# Nanobody mutations at a helical face of an anti-sigma factor antagonist

A serine at the start of a helix, hydrogen-bonded to both CDR1 and CDR3 of the starting nanobody, marked the site examined here. The target was an anti-sigma factor antagonist from Gammaproteobacteria. All structures and binding effects described below were computed rather than measured.

Target sequence: MGIETQRENDGQTLVMSIQGFFDFSLHKDFRQAYKGVEGVRRYVIDLSQTEYMDSSALGMLLLLRESASDQGAEVALRNCSREVRKILEIANFQRLFTIEE

Starting nanobody: QVQLVESGGGLVQPGGSLRLSCAASGFSFAANPNALLGWFRQAPGQGLEAVAAILASGIIIYYADSVKGRFTISRDNSKNTLYLQMNSLRAEDTAVYYCAAFDFTIGSGSTIDAYWGQGTLVTVSS

The two are predicted to dock like this:
């Protein structure tokens, strides 16, 4: 369980894959995955292996969005489950993130 | 029963300031530190937009790009109240502002709680 990172698109995309629990226990590892990173124009959060998520995870996604905005980068969510999509719609957060298929 | 009650809206000139308050009852910020608290707005003819958000613990803060540097979200858990300090207001900030609280878990024993206030109108006009 944890977070794995991978670069795509000649290093301009940072893919952050969340494995298992996406809650506040991950906040340090999540922040370290993107803190101080250079050359990134697009952050992708891959939820394909995410089994658990709570409202604190939305806060962590908003923090990434803020950091990405400071760098001129965008944030996308990949492989959102039906439940995650429903929560994003209830919170109206789908307007903040590109939701990939 | 959970209630979120906004106050502090009104008419203000461009460049002015307003402070919005959202008093919560039936839901304790201190008891739910991972709850996401937020301000949202809806301008005439527009959909709902996230403006700012903070965890009840105070650790994580979000701002929409359009308000960054001008608005400050905060909460006072001793008063169970969420705030939005709005400075350097512009005509495009005109909207009904809503507070919301989200406390959900997805996975084992999924729960979804979302609470919304009634809204307070902010009009920024000369």
């Amino acid at each position: 369980m944890g977070i794995e990172t991978q670069r795509e698109n000649d290093g301009q995309t940072l893919v952050m894959s969340i494995q298992g629990f996406f809650d506040f226990s991950l906040h340090k590892d999540f922040r370290q995955a993107y803190k101080g990173v250079e050359g990134v124009r697009r952050y992708v959060i891959d939820l394909s292996q995410t089994e658990y998520m709570d409202s604190s995870a939305l806060g962590m996604l908003l923090l990434l969005r803020e950091s990405a905005s400071d760098q001129g980068a965008e944030v996308a969510l990949r492989n959102c489950s039906r439940e995650v999509r429903k929560i994003l719609e209830i919170a109206n957060f789908q307007r903040l993130f590109t939701i990939e298929e | 029963q959970v209630q979120l009650v906004e106050s502090g809206g009104g008419l203000v000139q461009p460049g002015g300031s307003l402070r919005l308050s959202c008093a919560a009852s039936g839901f304790s910020f201190a008891a739910n530190p991972n709850a996401l608290l937020g301000w949202f707005r809806q301008a005439p003819g527009q959909g709902l937009e996230a403006v700012a958000a903070i965890l009840a613990s105070g650790i994580i803060i979000y701002y929409a790009d359009s308000v960054k540097g001008r608005f400050t979200i905060s909460r006072d858990n001793s008063k169970n109240t969420l705030y939005l300090q709005m400075n350097s207001l512009r005509a495009e900030d005109t909207a009904v502002y809503y507070c919301a609280a989200f406390d959900f878990t997805i996975g084992s024993g999924s729960t979804i709680d979302a609470y919304w206030g009634q809204g307070t109108l902010v009009t920024v006009s000369s």

Numbering is sequential along each chain and follows no antibody scheme. The serine was target S55, and around it the binder's CDR3 covered target Y52, M53, L58 and I87. CDR2 lay against target F24, L62 and L63, while the framework reached target N92 and F93. Each round mutated the best binder so far, termed the incumbent, and was compared with it.

## Round 1: L to I at position 55

Mutating L to I at position 55, in CDR2, left predicted binding essentially unchanged, and the starting design remained the incumbent. The leucine had rested against target F24 and S56, whereas isoleucine reached only S56. Elsewhere, binder L36 lost target F93 and binder W116 gained target A91, so gains and losses may have offset each other.

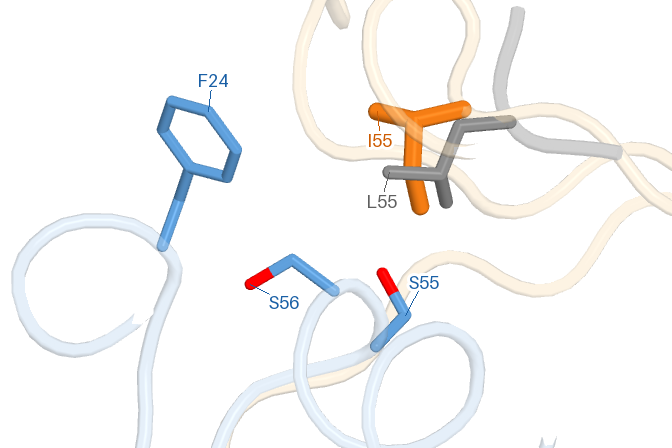
L to I at position 55, with the old side chain in gray, the new one in orange and target F24, S55 and S56 in blue. In every panel, a dashed line is a polar contact in that particular model; the text goes by what most predictions agree on, which may be fewer bonds.

## Round 2: D to S at position 103

The predicted effect of D to S at position 103, in CDR3, was neutral, and the mutation was not kept. Both side chains only grazed target S55, which suggested that little direct contact was at stake. Binder D65 lost its hydrogen bond to target S69 at no evident cost.

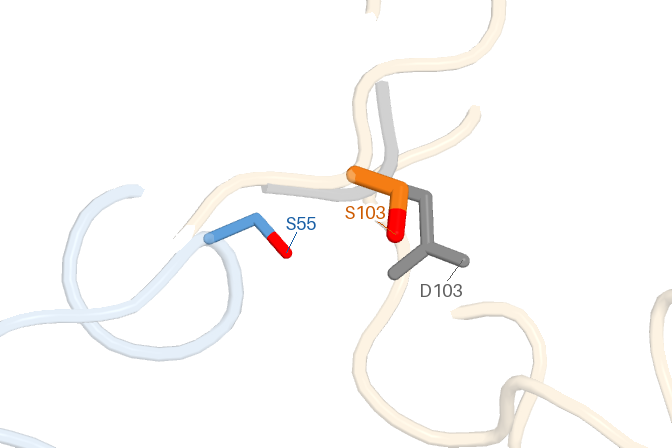
D to S at position 103, beside target S55.

## Round 3: F to M at position 102 and T to F at position 105

Combining F to M at position 102 with T to F at position 105 gave a comparable predicted binder, and the incumbent stayed. Methionine preserved the contact with target A91 and added a backbone hydrogen bond to target S55. The new phenylalanine leaned on target Y52, as threonine had, so the larger side chain found no new partner.

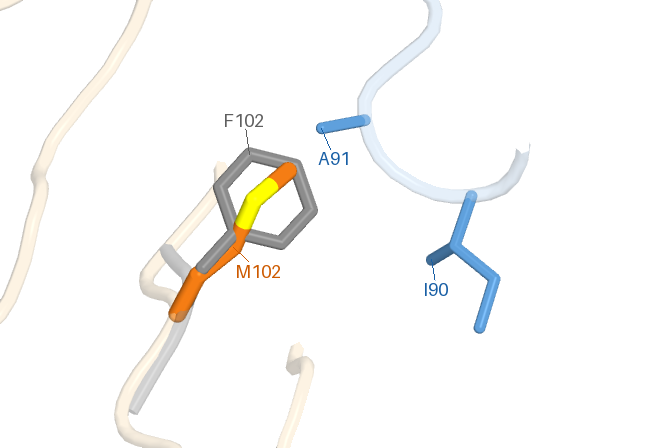
F to M at position 102, with target I90 and A91.

## Round 4: N to G at position 34 and D to S at position 103

Predicted binding was about the same after N to G at position 34 and D to S at position 103, and neither was carried forward. In CDR1, glycine gave up the asparagine's contact with target S56 but kept the backbone hydrogen bond to target S55. Binder S103 again lay at the margin of target S55.

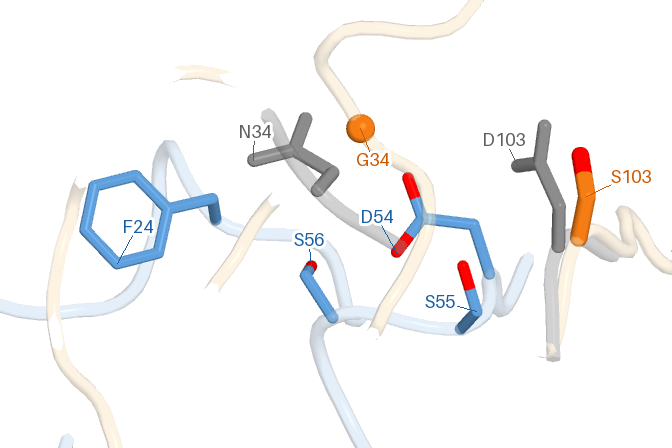
N to G at position 34 and D to S at position 103, with target F24, D54, S55 and S56.

## Round 5: N to L at position 34 and S to R at position 108

With N to L at position 34 and S to R at position 108, predicted binding was stronger, and the double mutant became the incumbent. Binder S108, in CDR3, had scarcely reached target Y52, whereas arginine lay against both target F21 and Y52. Its long chain and flat guanidinium group are well suited to aromatic surfaces.

Binder L34 retained the backbone hydrogen bond to target S55, and binder Y62 gained a hydrogen bond to target E66. Because the mutations arrived together, the improvement could not be assigned to either.

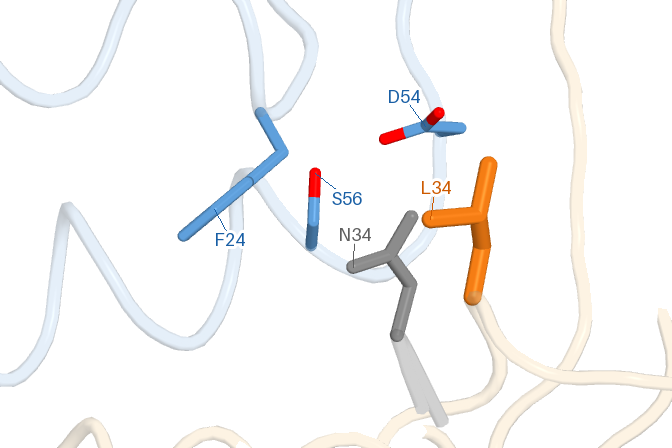
N to L at position 34, with target F24, D54 and S56.

## Round 6: D to N at position 103

The mutation of D to N at position 103 improved predicted binding and joined the incumbent. Asparagine, like aspartate, only brushed target S55, so the contacts did not explain the gain. Removing the negative charge seemed an incomplete explanation, since serine had been neutral here in the starting design.

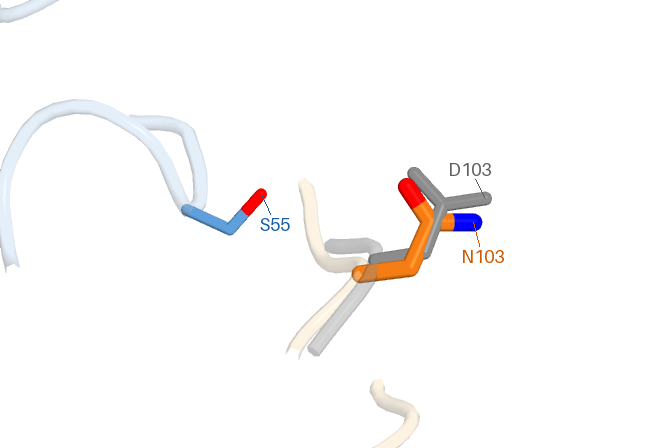
D to N at position 103, beside target S55.

## Round 7: I to M at position 61

Changing I to M at position 61, in CDR2, made no appreciable difference to predicted binding, and isoleucine was retained. It had contacted target F24, G59 and L63, while methionine contacted target G59 and M60. This largely nonpolar patch appeared to accept either hydrophobic shape.

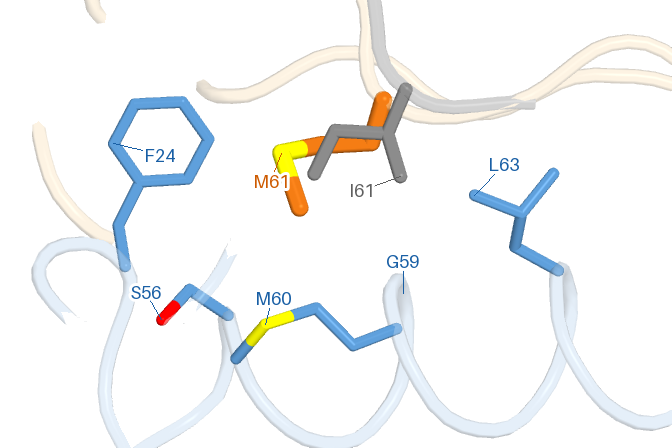
I to M at position 61, with target F24, S56, G59, M60 and L63.

## Round 8: A to S at position 31

Predicted binding was unchanged by A to S at position 31, and the incumbent stood. Neither residue at this CDR1 position made a persistent contact with the target, so the added hydroxyl presumably had no partner there.

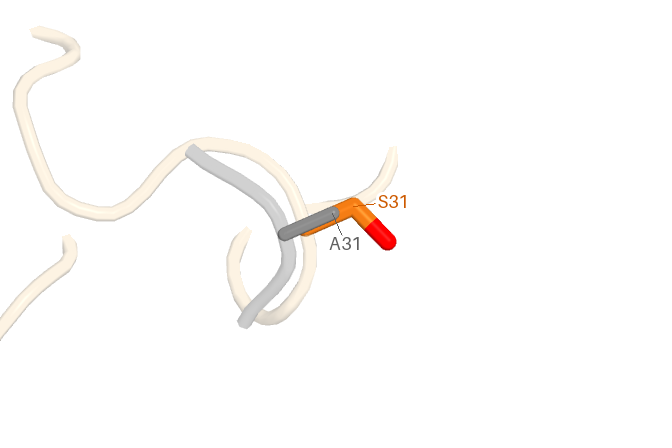
A to S at position 31, with no target residue near enough to be drawn.

## Round 9: I to D at position 106

The predicted effect of I to D at position 106 was strongly negative, and the mutation was rejected. This CDR3 isoleucine had paired its backbone with that of target M53 and set its side chain against target E83, V84 and I87. The variant could not be placed reliably on the target. A likely cause was the cost of burying a carboxylate among nonpolar side chains and beside an acidic one.

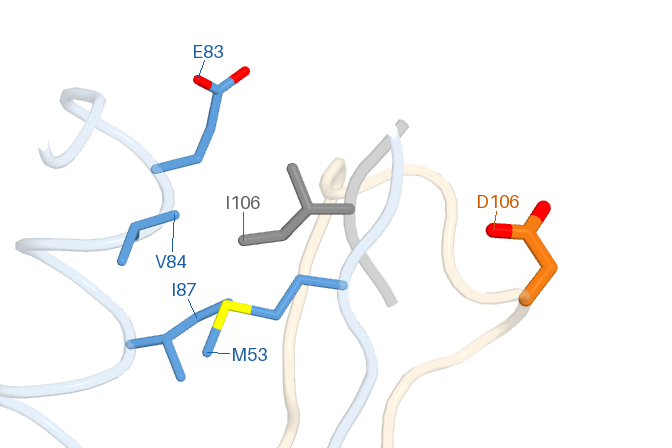
I to D at position 106, with the variant laid onto the earlier design's pose beside target M53, E83, V84 and I87.

## Round 10: L to Y at position 36 and L to F at position 55

Together, L to Y at position 36 and L to F at position 55 produced a much poorer predicted binder, which was set aside. Binder L36 had fitted against target S55, L58 and G59, and binder L55 against target F24 and S56. No dependable binding mode emerged for the variant. The aromatic rings may have been too bulky so close to the helix, although their separate effects were unresolved.

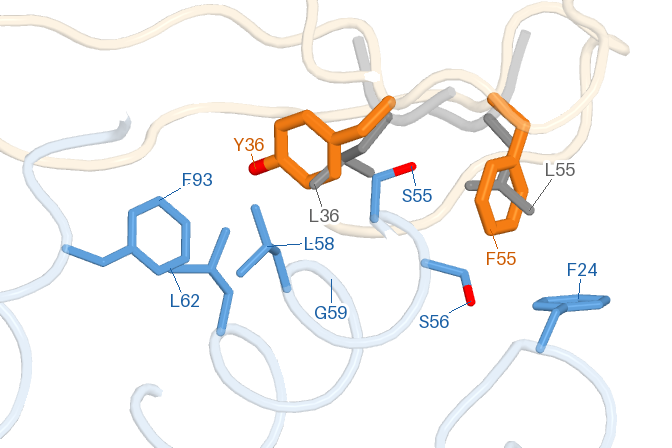
L to Y at position 36 and L to F at position 55, with target F24, S55, S56, L58, G59, L62 and F93.

## Round 11: F to Y at position 104

Predicted binding became far weaker with F to Y at position 104, so phenylalanine stayed. It had nestled among target D54, S55, L58 and I87, with a main-chain hydrogen bond to S55. Tyrosine kept that bond and the contacts with target S55 and I87, but lost D54 and L58. Binder F102 also lost target L58. The added hydroxyl was probably hard to accommodate in a snug, partly hydrophobic pocket.

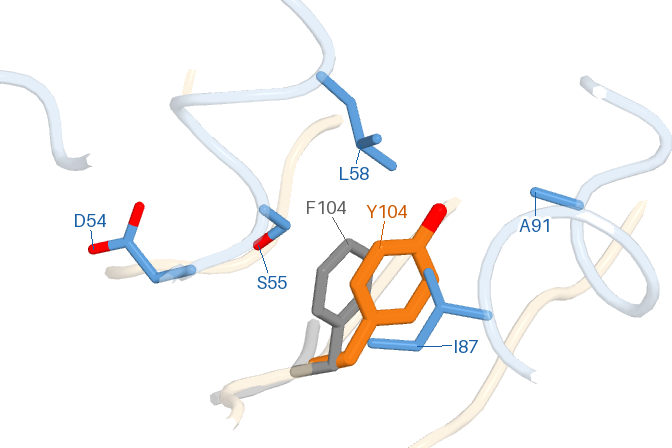
F to Y at position 104, with target D54, S55, L58, I87 and A91.

## Round 12: L to G at position 34

Mutating L to G at position 34 reduced predicted binding, and leucine was kept. The backbone hydrogen bond to target S55 gave way to a glancing contact. Binder L36, L55 and I61 also lost touch with target G59, F24 and L63, respectively. Glycine may have loosened the loop in this background, though it had preserved the bond in round 4, where the outcome was neutral.

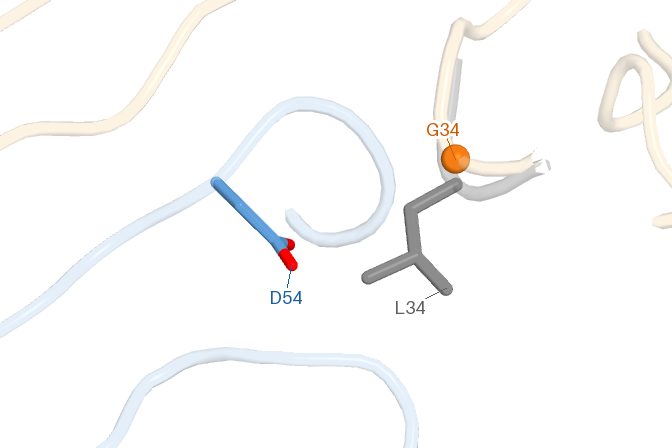
L to G at position 34, beside target D54.

## Round 13: L to F at position 36 and F to W at position 102

The pair L to F at position 36 and F to W at position 102 had a large negative predicted effect and was discarded. Binder F36 exchanged target G59 for L62. Binder W102 gained target F93 but lost the backbone hydrogen bond to target S55 that phenylalanine made in the incumbent. As in round 10, extra bulk may have disturbed the fit around target L58, but neither mutation was tested alone.

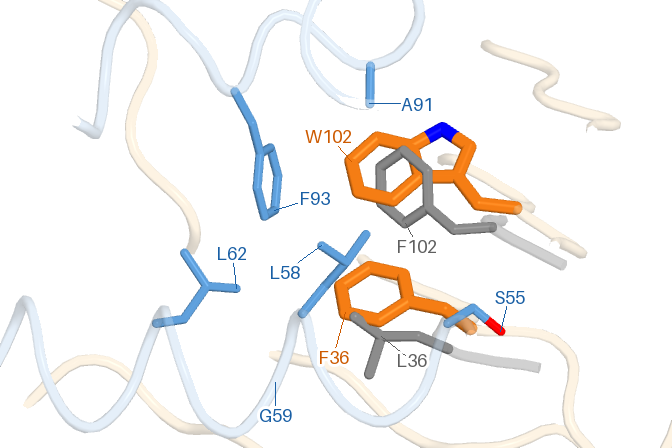
L to F at position 36 and F to W at position 102, with target S55, L58, G59, L62, A91 and F93.

## Round 14: F to H at position 104

Predicted binding was greatly reduced by F to H at position 104, and the incumbent was retained. Histidine merely skimmed target Y52 and S55, losing both the phenylalanine's packing and its main-chain hydrogen bond. The nanobody shifted on the target, with binder Y62 bonding to target R65 in place of E66. The smaller, more polar ring seemed unable to anchor CDR3.

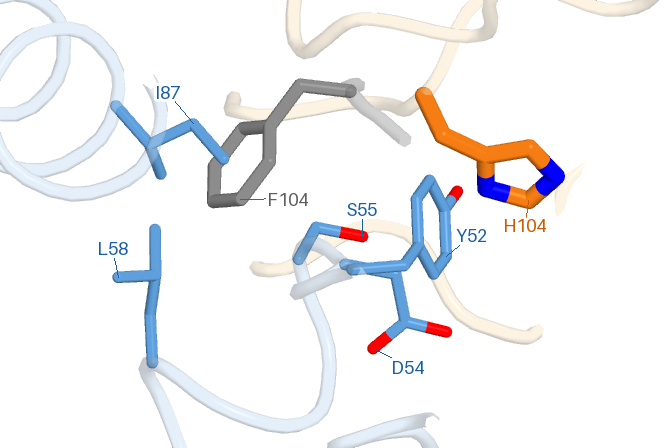
F to H at position 104, with target Y52, D54, S55, L58 and I87.

## Round 15: A to S at position 114

The variant with A to S at position 114 was a poorer predicted binder and was dropped. This CDR3 alanine had rested on target I90, whereas serine made only marginal contact with target A91. A methyl group probably suited these nonpolar neighbors better than a hydroxyl did.

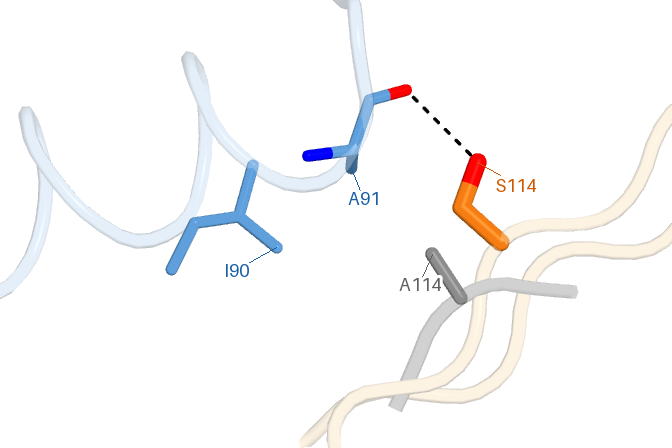
A to S at position 114, with target I90 and A91.

## Round 16: F to L at position 102

After F to L at position 102, predicted binding was weaker, and phenylalanine remained. Leucine preserved the backbone hydrogen bond to target S55 and the contact with target A91 but no longer reached target L58. That loss may explain the result. When methionine was tolerated as part of round 3, there had been no such contact to lose.

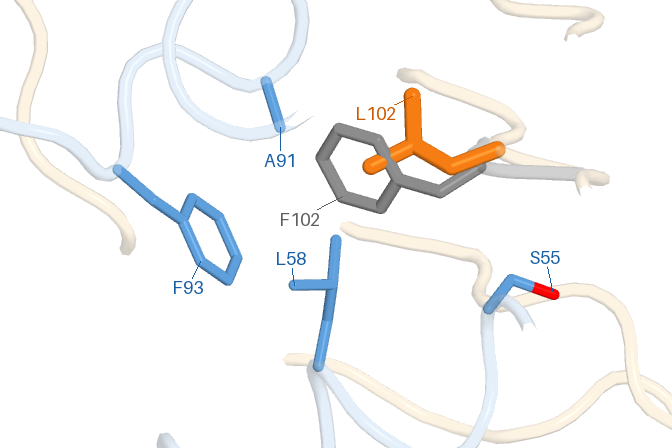
F to L at position 102, with target S55, L58, A91 and F93.

## Round 17: T to P at position 105

Changing T to P at position 105 sharply reduced predicted binding, and the mutation was not adopted. Threonine had lain against target Y52, while the proline variant yielded no trustworthy pose. Proline restricts the backbone and lacks an amide hydrogen, so it may have distorted the stretch in which binder F104 and I106 bonded to the target's main chain.

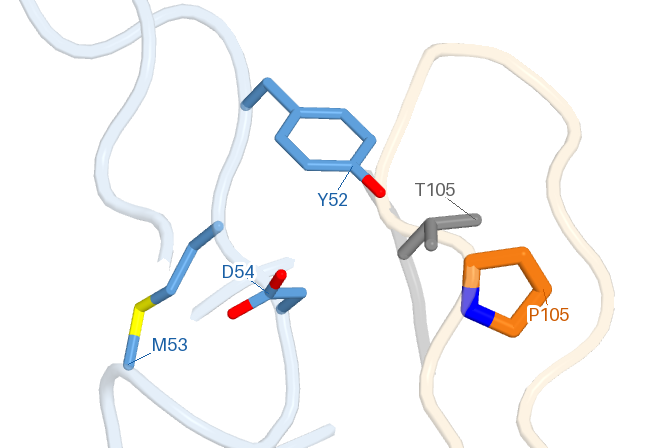
T to P at position 105, with target Y52, M53 and D54.

## Round 18: Y to V at position 62

The predicted effect of Y to V at position 62 was positive, and this variant became the incumbent. The CDR2 valine kept the tyrosine's contacts with target L62 and L63 but gave up both packing and hydrogen bonding with target E66. Elsewhere, binder L34 gained target F24 and S56, and binder L36 traded target S55 and G59 for F93. A compact side chain may have let the neighboring loops settle more favorably, outweighing the lost bond.

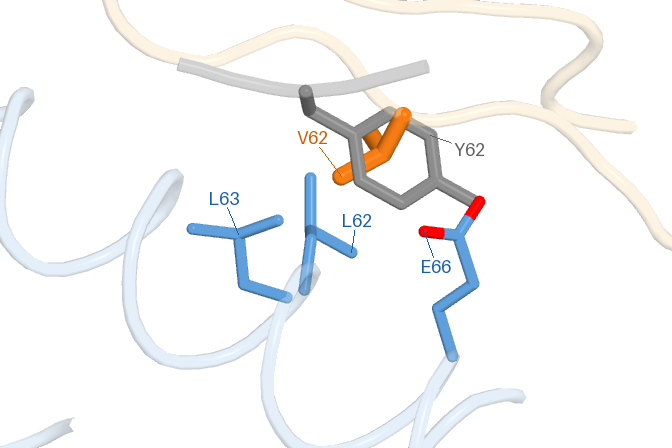
Y to V at position 62, with target L62, L63 and E66.

## Round 19: F to Y at position 104 and G to S at position 107

Pairing F to Y at position 104 with G to S at position 107 gave a far poorer predicted binder, and neither mutation was kept. Tyrosine here reproduced the phenylalanine's contacts. Serine rested on target Y52, which glycine had only approached, and binder I106 gained packing against target M53. These contacts did not account for the decline. Tyrosine was the likelier cause given round 11, but a cost from replacing the flexible glycine could not be excluded.

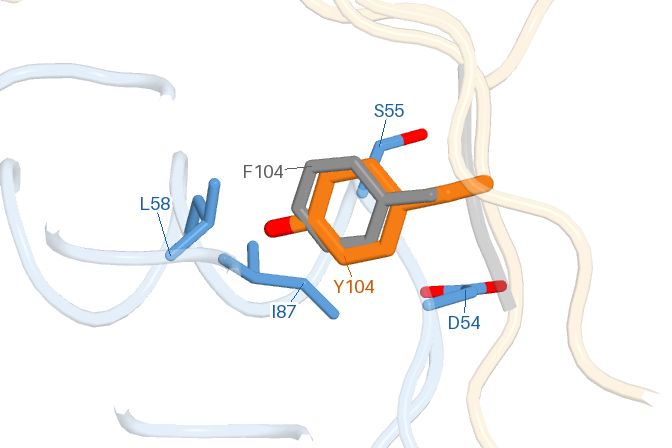
F to Y at position 104, with target D54, S55, L58 and I87.

## The final design

The best design overall was the incumbent from round 18, a far better predicted binder than the starting nanobody, with a confidently modelled interface. It carried N to L at position 34, Y to V at position 62, D to N at position 103 and S to R at position 108.

Final nanobody: QVQLVESGGGLVQPGGSLRLSCAASGFSFAANPLALLGWFRQAPGQGLEAVAAILASGIIIVYADSVKGRFTISRDNSKNTLYLQMNSLRAEDTAVYYCAAFNFTIGRGSTIDAYWGQGTLVTVSS

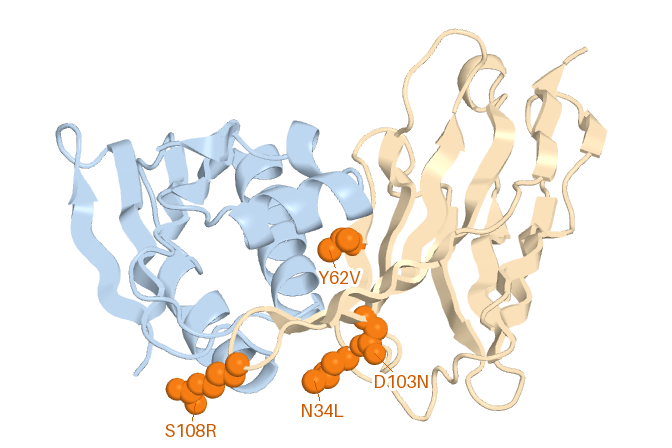
The whole final complex, with the target in pale blue, the binder in pale orange and the side chains that differ from the start as orange spheres.

## What the predictions favored at this site

The predictions favored a CDR3 that paired its backbone with target M53 and S55 while supplying closely fitted hydrophobic side chains. Binder F104 against target L58 and I87, and binder I106 against target V84 and I87, appeared to carry this core. Phenylalanine was preferred to leucine at binder position 102, and alanine to serine at 114. Asparagine was favored over aspartate at 103, for reasons the contacts did not reveal.

Around the core, the favored binder side chains were aliphatic: leucine at 34 and 36, leucine or isoleucine at 55, and a compact valine at 62 facing target L62 and L63. At the edge of the final model, binder R108 lay on target F21 and formed a salt bridge with target E51, although its own contribution was never isolated.

The predictions argued against tyrosine or histidine at binder position 104, proline at 105, aspartate at 106 and glycine in place of leucine at 34. They also disfavored an aromatic residue at 36 combined with a larger side chain at 55 or 102.